Interviewer: The target is a polymerase nucleotidyl transferase domain-containing protein from the Terrabacteria group, with this sequence: MIKGSIMKLKQLLFKKRKEILRIAAKHGAYNIRIFGSVARGEDNENSDIDFLIDYDLSKTSSWFPMGLIVELETLLKHKVDIATDDSLHEFIRDKILEEAIKL

The starting binder is an antibody Fv: VH: QVQLVQSGAEVKKPGASVKVSCKASGYNFSTYFYEWVRQAPRQGLEWMGEIFPFVGSTRLNQKFKDRVTMTRDTSTSTVYMELSSLRSEDTAVYYCARDHDLTDPEYWGQGTLVTVSS VL: DIVMTQTPLSLSVTPGQPASISCRSSQSLELFFGFYSLYWYLHKPGQPPQLLIYEVSNRASGVPDRFSGSGSGTDFTLKISRVEAEDVGVYYCMQQYDDPPTFGGGTKVEIK

Folding the sequences together gives this model.
Amino acid sequence: MIKGSIMKLKQLLFKKRKEILRIAAKHGAYNIRIFGSVARGEDNENSDIDFLIDYDLSKTSSWFPMGLIVELETLLKHKVDIATDDSLHEFIRDKILEEAIKL
Amino acid sequence: QVQLVQSGAEVKKPGASVKVSCKASGYNFSTYFYEWVRQAPRQGLEWMGEIFPFVGSTRLNQKFKDRVTMTRDTSTSTVYMELSSLRSEDTAVYYCARDHDLTDPEYWGQGTLVTVSS
Amino acid sequence: DIVMTQTPLSLSVTPGQPASISCRSSQSLELFFGFYSLYWYLHKPGQPPQLLIYEVSNRASGVPDRFSGSGSGTDFTLKISRVEAEDVGVYYCMQQYDDPPTFGGGTKVEIK
Repeated sequence: MIKGSIMKLKQLLFKKRKEILRIAAKHGAYNIRIFGSVARGEDNENSDIDFLIDYDLSKTSSWFPMGLIVELETLLKHKVDIATDDSLHEFIRDKILEEAIKL
Repeated sequence: QVQLVQSGAEVKKPGASVKVSCKASGYNFSTYFYEWVRQAPRQGLEWMGEIFPFVGSTRLNQKFKDRVTMTRDTSTSTVYMELSSLRSEDTAVYYCARDHDLTDPEYWGQGTLVTVSS
Repeated sequence: DIVMTQTPLSLSVTPGQPASISCRSSQSLELFFGFYSLYWYLHKPGQPPQLLIYEVSNRASGVPDRFSGSGSGTDFTLKISRVEAEDVGVYYCMQQYDDPPTFGGGTKVEIK
């Protein structure tokens, strides 16, 4: 059993880094970052995983980002939320960008 | 059909550089990770690094980090590995490989023999 | 770097007989929730390496069911239930738990 069998989700995300980046690229997304409780190390086994992304409109589909969310949830077995820089509320944007960790 | 075709064999002198190409065909090139692995004569396999062509990012074995460069050309669906300051112990067959993912199998190029001799 | 130690170094097998190859890592390869980053490759003469088994026990596409992988922690095994002439080559285990990914030293399988 891995030390601390309730492993922090940050560690999971970095071990699955390649798979996450490949899934994101299939949906036109790049510059994949983690924020929220996972980035701060405050997560538990039931925490959502918050991704901050950039995307290329010419490479996305009509149901973007739902396709991306579904595939990431399948891979990671956790609820996934997707944010973009322009979707962040102005008052929290600086905090989120400061805490974000690039994959 | 997925295919990775590497550039031909090369003979180099110590101190020179070599650039090996690996051209992908039969699929959407840029959304997969590509690995470079070498095998010296009578030796095992050694991972050199990887590239993700979608953004051009790389991850390199620290053993080679100062001497290896990995690049891609998306217009020709080609990844490159360049190894500089060649030594005789760099004589090896160099392979490129596309990583497997959830549903997609792993594919390997045919290998490129690089011989470093004085 | 994680050291991968394979035994035996070579194995001479009568056709139709089983073979077993051991791989030991210098530290646990358990990633998360029972996932292990342990792979098996076969390098046949004159061909590039090919993936046989991913994540300890999953056969790659096209790999016959006579190949099976098992193990946990630091100890892993590849078994061939009935060795055939086409199985000749060098078998490598490989870890992707930590950077750099590393291969075992190889186990050469020959037909007796």

Where do they meet?

Designer: Mainly along a target helix bearing Lys15, Arg17, Lys18, Leu21, Arg22 and Ala25. Heavy-chain Glu35, Glu50 and Asp99 form salt bridges with target Lys18, while heavy-chain Phe33, Phe52 and Phe54 cover the helix and the adjoining loop. Numbering is sequential along each chain. Every structure and outcome here is a computational prediction, not a measurement.

Interviewer: What happens on changing heavy-chain phenylalanine 33 to arginine?

Designer: It is predicted to be tolerated, but the start remains the best design so far. In CDR-H1, the phenylalanine lies against target Lys18, Leu21 and Arg22. Arginine pairs with target Glu19 in a different pose, though nearby Lys15 and Lys18 may offset that attraction.

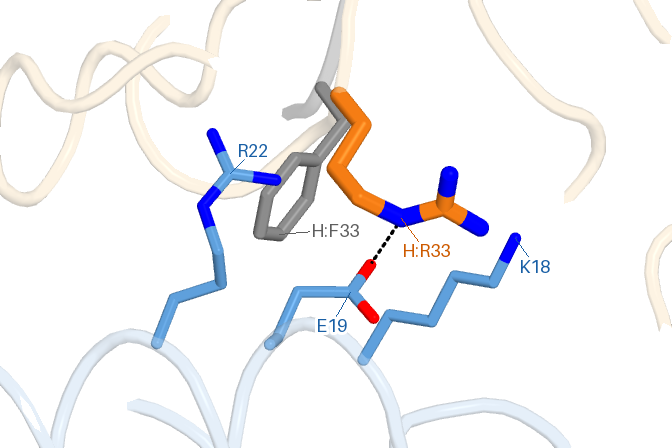
Heavy-chain phenylalanine 33 (gray) to arginine (orange), with the old binder laid onto the new pose and target Lys18, Glu19 and Arg22 in blue. These views use one predicted model apiece and draw its polar contacts as dashes; the text counts only contacts that most of the models share.

Interviewer: And heavy-chain threonine 31 to glycine?

Designer: Predicted affinity is lower. This CDR-H1 threonine rests on target Ala25, and glycine has no side chain to do so. The mutant cannot be placed reliably, so that explanation is tentative.

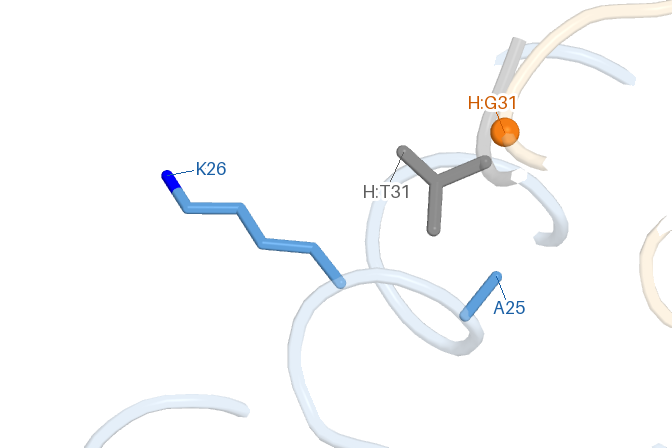
Heavy-chain threonine 31 to glycine, with target Ala25 and Lys26.

Interviewer: What about heavy-chain aspartate 101 to tryptophan, in CDR-H3?

Designer: That is predicted to be damaging. Aspartate sits against target Arg22, whose charge it complements. A large neutral ring may fit poorly there, but the mutant's pose is too uncertain to show its contacts.

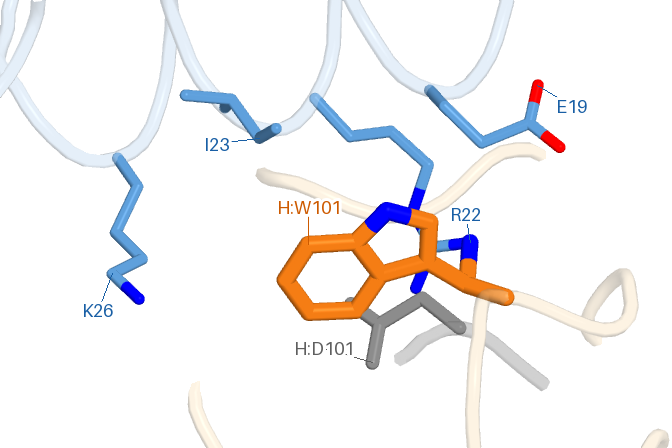
Heavy-chain aspartate 101 to tryptophan, with target Glu19, Arg22, Ile23 and Lys26.

Interviewer: How does heavy-chain valine 55 to glycine fare?

Designer: Predicted affinity is higher, and this becomes the best design so far. Either residue only grazes target Tyr30, so the changes lie elsewhere. Heavy-chain Glu50 gains a salt bridge to target Arg17, and heavy-chain Phe54 reaches target Ala29. Heavy-chain Thr31 trades its contact with target Ala25 for a backbone hydrogen bond to Arg22. Glycine's backbone freedom may let CDR-H2 settle more comfortably.

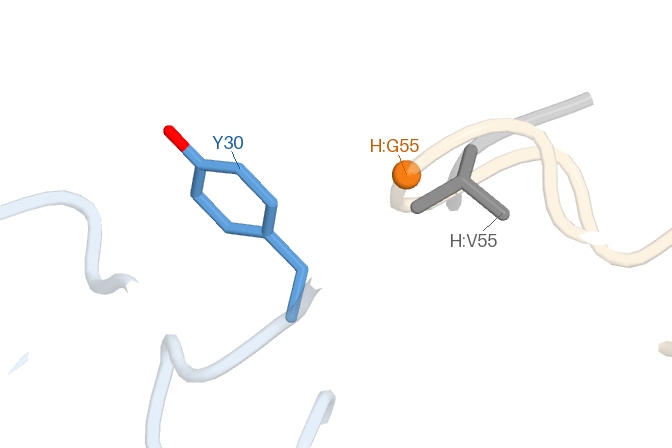
Heavy-chain valine 55 to glycine, with target Tyr30.

Interviewer: On that background, what does light-chain phenylalanine 32 to tyrosine do?

Designer: It lowers predicted affinity. The CDR-L1 phenylalanine now lies against target Met7 and Leu12, whereas tyrosine holds no consistent contact. Its hydroxyl may be awkward on that greasy patch.

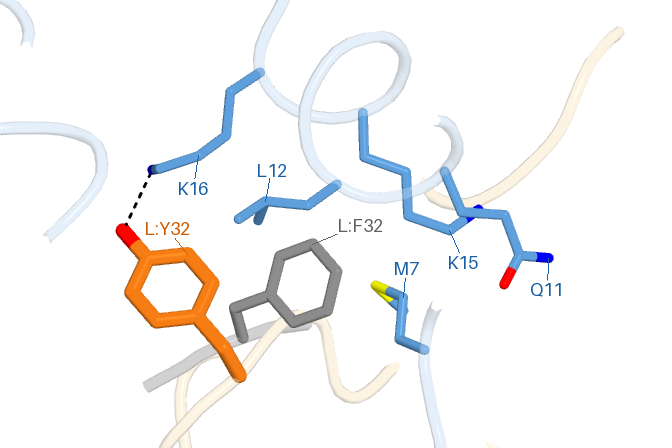
Light-chain phenylalanine 32 to tyrosine, with target Met7, Gln11, Leu12, Lys15 and Lys16.

Interviewer: And heavy-chain leucine 102 to glutamate?

Designer: Predicted affinity is about the same, so leucine stays. It has no stable target contact in this design, and glutamate only brushes target Arg22, without forming a salt bridge.

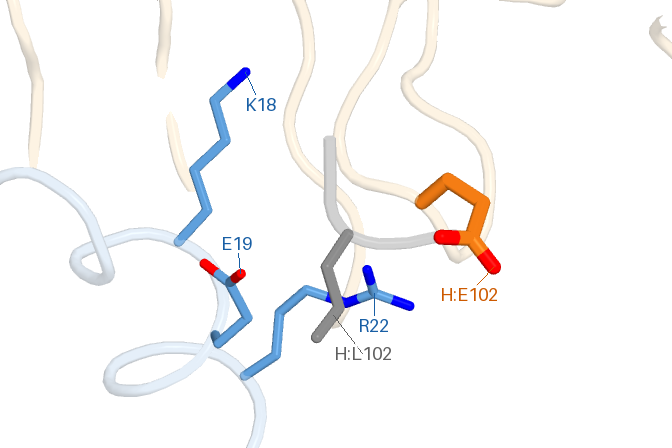
Heavy-chain leucine 102 to glutamate, with target Lys18, Glu19 and Arg22.

Interviewer: What comes of light-chain leucine 31 to tryptophan?

Designer: The mutation is predicted to be damaging. Leucine leans on target Lys15. With tryptophan the pose changes: the ring meets target Leu13, Phe14, Arg17, Lys102 and Leu103, and hydrogen-bonds to the Lys102 backbone. Its bulk may be incompatible with the earlier arrangement.

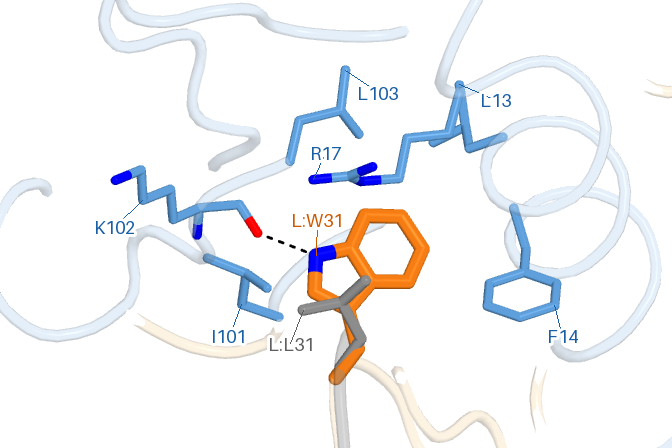
Light-chain leucine 31 to tryptophan, with the old binder laid onto the new pose and target Leu13, Phe14, Arg17, Lys102 and Leu103.

Interviewer: How about heavy-chain phenylalanine 33 to serine?

Designer: This mutant has lower predicted affinity. The ring's packing against target Lys18, Leu21 and Arg22 disappears, the pose shifts, and serine scarcely reaches target Glu19. Since arginine is tolerated, size may matter more here than aromaticity.

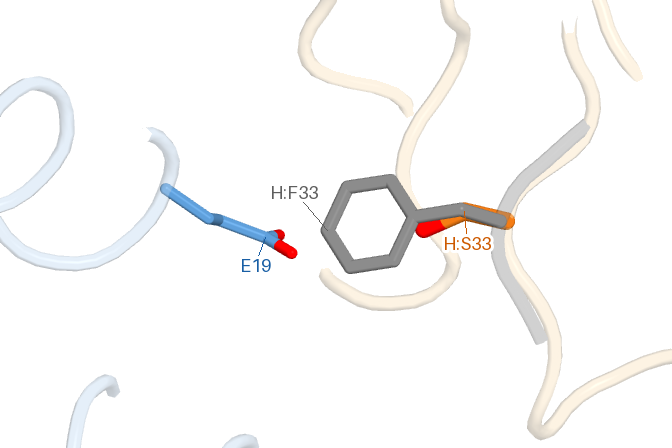
Heavy-chain phenylalanine 33 to serine, with the old binder laid onto the new pose and target Glu19.

Interviewer: And heavy-chain serine 57 to aspartate?

Designer: It is predicted to be damaging. This CDR-H2 serine hydrogen-bonds to target Arg17 and the backbone of Leu103. Aspartate instead forms a salt bridge with target Lys102, while heavy-chain Thr31 and Tyr32 lose contacts with target Arg22. The new charge pair apparently cannot repay those losses.

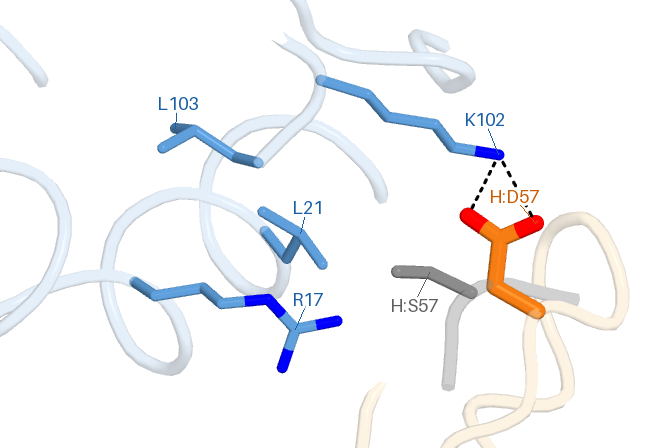
Heavy-chain serine 57 to aspartate, with target Arg17, Leu21, Lys102 and Leu103.

Interviewer: What does heavy-chain aspartate 101 to leucine do?

Designer: Predicted affinity is lower. The aspartate's backbone hydrogen bond to target Arg22 gives way to packing against Lys18, Glu19 and Arg22. Heavy-chain Asp104 gains a salt bridge to that arginine, but heavy-chain Phe33 and Phe52 lose touch with it, and heavy-chain Ser57 loses its bond to target Arg17. Hydrophobic bulk here seems to disturb the neighbours.

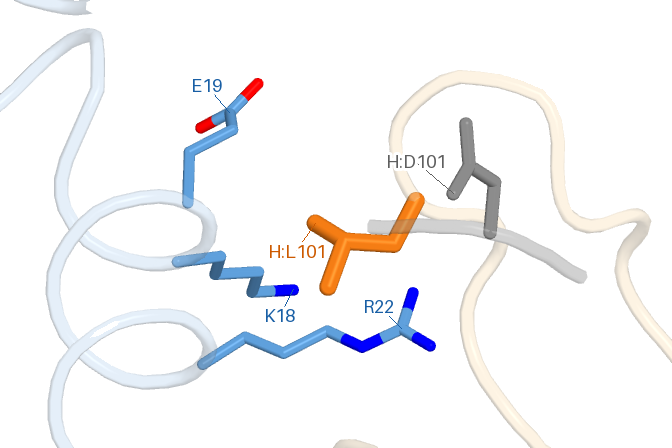
Heavy-chain aspartate 101 to leucine, with target Lys18, Glu19 and Arg22.

Interviewer: And heavy-chain glycine 55 to alanine?

Designer: The change is predicted to be damaging. Glycine's faint contact with target Tyr30 goes, as do the hydrogen bonds from heavy-chain Ser57 to target Arg17 and Leu103. Heavy-chain Thr31 and Asp101 do gain packing against target Ala25 and Arg22, respectively. With both alanine and valine behind glycine, the loop probably prefers no side chain here.

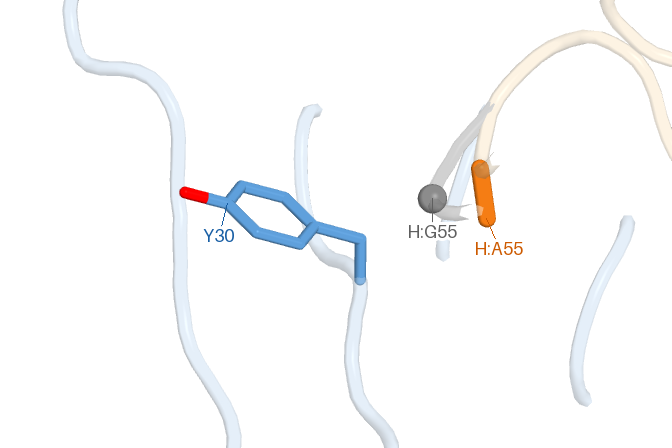
Heavy-chain glycine 55 to alanine, with target Tyr30.

Interviewer: What about light-chain leucine 31 to proline?

Designer: It is predicted to be advantageous, and joins heavy-chain Gly55 in the best design so far. Proline gives up leucine's contact with target Lys15 and makes no lasting one itself, but light-chain Phe33 now meets target Leu12. Proline restricts the backbone, so the benefit may come from shaping CDR-L1.

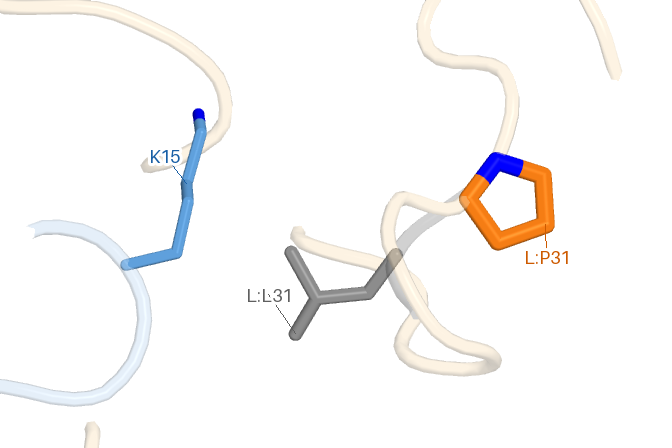
Light-chain leucine 31 to proline, with target Lys15.

Interviewer: How does heavy-chain phenylalanine 52 to methionine fare?

Designer: Its predicted affinity is lower. The CDR-H2 ring spans target Leu21, Arg22 and Ala25, and methionine misses Leu21. Heavy-chain Ser57 also loses its bond to target Leu103, and heavy-chain Leu102 loses the packing it now has against target Glu19 and Arg22. Despite gains, including a salt bridge from heavy-chain Asp101 to target Arg22, the rigid ring seems to seat the helix better.

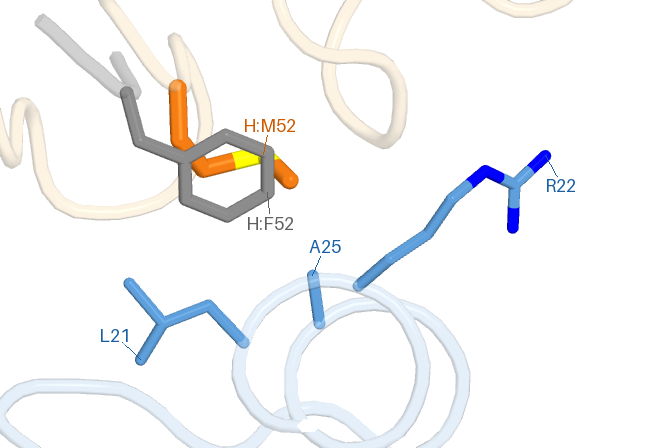
Heavy-chain phenylalanine 52 to methionine, with target Leu21, Arg22 and Ala25.

Interviewer: And light-chain phenylalanine 32 to glutamate?

Designer: That is predicted to be tolerated, though it is not carried forward. Phenylalanine here touches target Met7 and Lys15, and glutamate keeps only Met7. The ring thus seems dispensable in this background. The contacts do not fully explain why tyrosine fares poorly in the earlier one.

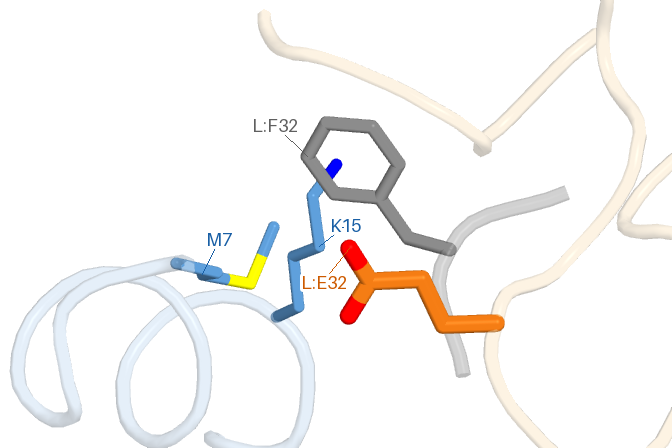
Light-chain phenylalanine 32 to glutamate, with target Met7 and Lys15.

Interviewer: What happens with light-chain phenylalanine 33 to glutamate?

Designer: Predicted affinity is higher, making this the best design so far. Packing against target Met7 and Leu12 is exchanged for a salt bridge with Lys16. Near this lysine-rich stretch, a well-placed negative charge appears more useful than the hydrophobic contact.

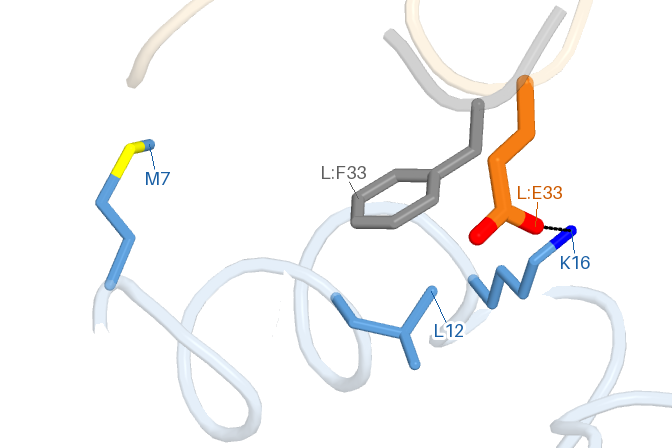
Light-chain phenylalanine 33 to glutamate, with target Met7, Leu12 and Lys16.

Interviewer: And heavy-chain aspartate 101 to threonine?

Designer: Predicted affinity is essentially unchanged, and aspartate stays. It now holds target Arg22 by a backbone hydrogen bond and a salt bridge, while threonine hardly reaches it. Heavy-chain Thr31 and Leu102 lose contacts too. However, heavy-chain Asp99 takes over the salt bridge and heavy-chain Phe33 packs against that arginine, which may compensate.

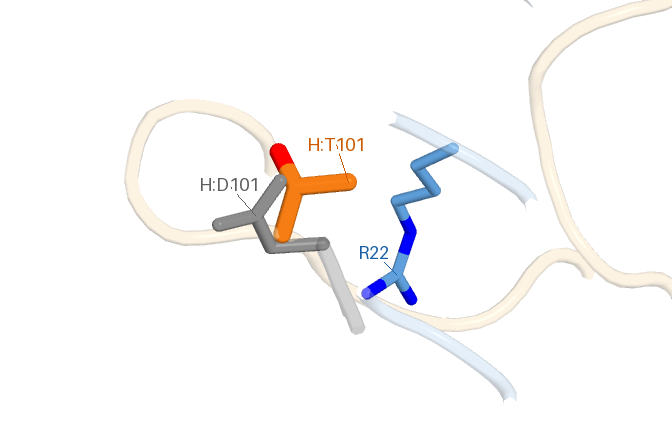
Heavy-chain aspartate 101 to threonine, with target Arg22.

Interviewer: What about heavy-chain phenylalanine 54 to isoleucine?

Designer: This mutation is predicted to be damaging. The CDR-H2 ring covers target Ala25, Gly28, Ala29, Tyr30 and Lys59, while isoleucine retains only Ala25. A shorter, branched side chain probably cannot reach the loops beyond the helix.

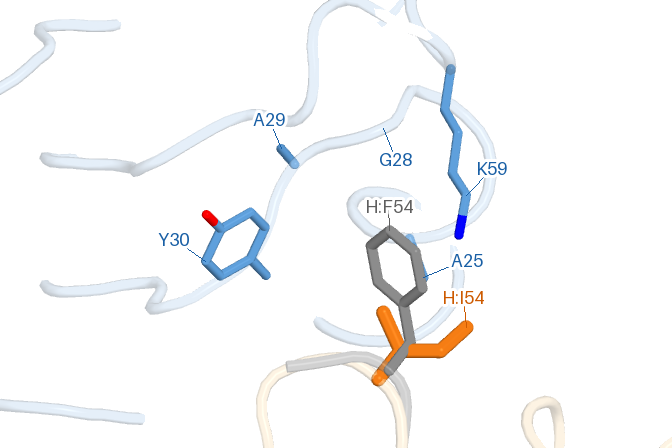
Heavy-chain phenylalanine 54 to isoleucine, with target Ala25, Gly28, Ala29, Tyr30 and Lys59.

Interviewer: And light-chain tyrosine 97 to asparagine?

Designer: It is predicted to be tolerated, but is not kept. Both residues hydrogen-bond to target Lys15 through the CDR-L3 backbone, which may be why the side chain matters little. Light-chain Phe32 loses its contact with target Leu12 at no evident cost.

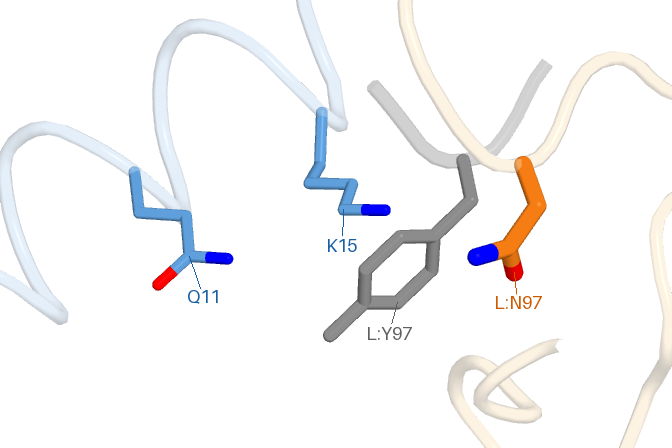
Light-chain tyrosine 97 to asparagine, with target Gln11 and Lys15.

Interviewer: Which design is best overall?

Designer: The one combining heavy-chain valine 55 to glycine, light-chain leucine 31 to proline and light-chain phenylalanine 33 to glutamate. Its predicted affinity is far higher than the start's, and its interface is modelled with confidence. Its sequence is: VH: QVQLVQSGAEVKKPGASVKVSCKASGYNFSTYFYEWVRQAPRQGLEWMGEIFPFGGSTRLNQKFKDRVTMTRDTSTSTVYMELSSLRSEDTAVYYCARDHDLTDPEYWGQGTLVTVSS VL: DIVMTQTPLSLSVTPGQPASISCRSSQSLEPFEGFYSLYWYLHKPGQPPQLLIYEVSNRASGVPDRFSGSGSGTDFTLKISRVEAEDVGVYYCMQQYDDPPTFGGGTKVEIK

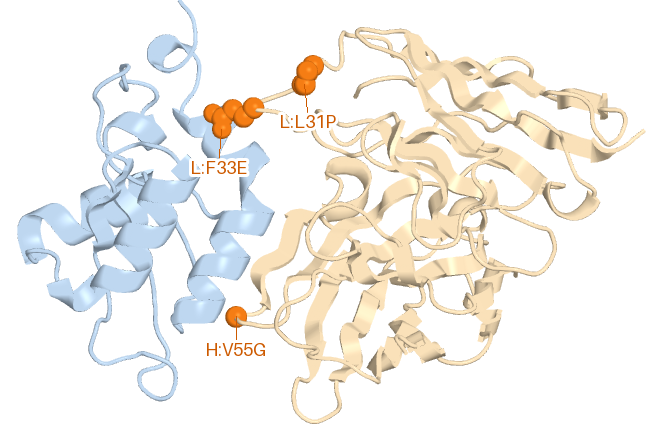
The final complex, with the target pale blue, the binder pale orange and side chains that differ from the start as orange spheres.

Interviewer: So what does this target want from a binder?

Designer: The predictions favor acids facing its basic helix and rings across its nonpolar surface. Heavy-chain Glu35, Glu50 and Asp99 surround target Lys18, although no mutant tests them, and light-chain Glu33 pairs with target Lys16. Phenylalanine is favored at heavy-chain 52 and 54, a large side chain at heavy-chain 33, and threonine over glycine at heavy-chain 31. Heavy-chain 57 suits a hydrogen-bonding serine, and heavy-chain 101 a small polar residue beside target Arg22.

Loop shape seems to count too, with glycine favored at heavy-chain 55 and proline at light-chain 31 despite little direct contact. The predictions argue against hydrophobic bulk at heavy-chain 101, tryptophan at light-chain 31 and tyrosine at light-chain 32. Even on this basic surface, they disfavor an acid that displaces the hydrogen bonds of heavy-chain Ser57.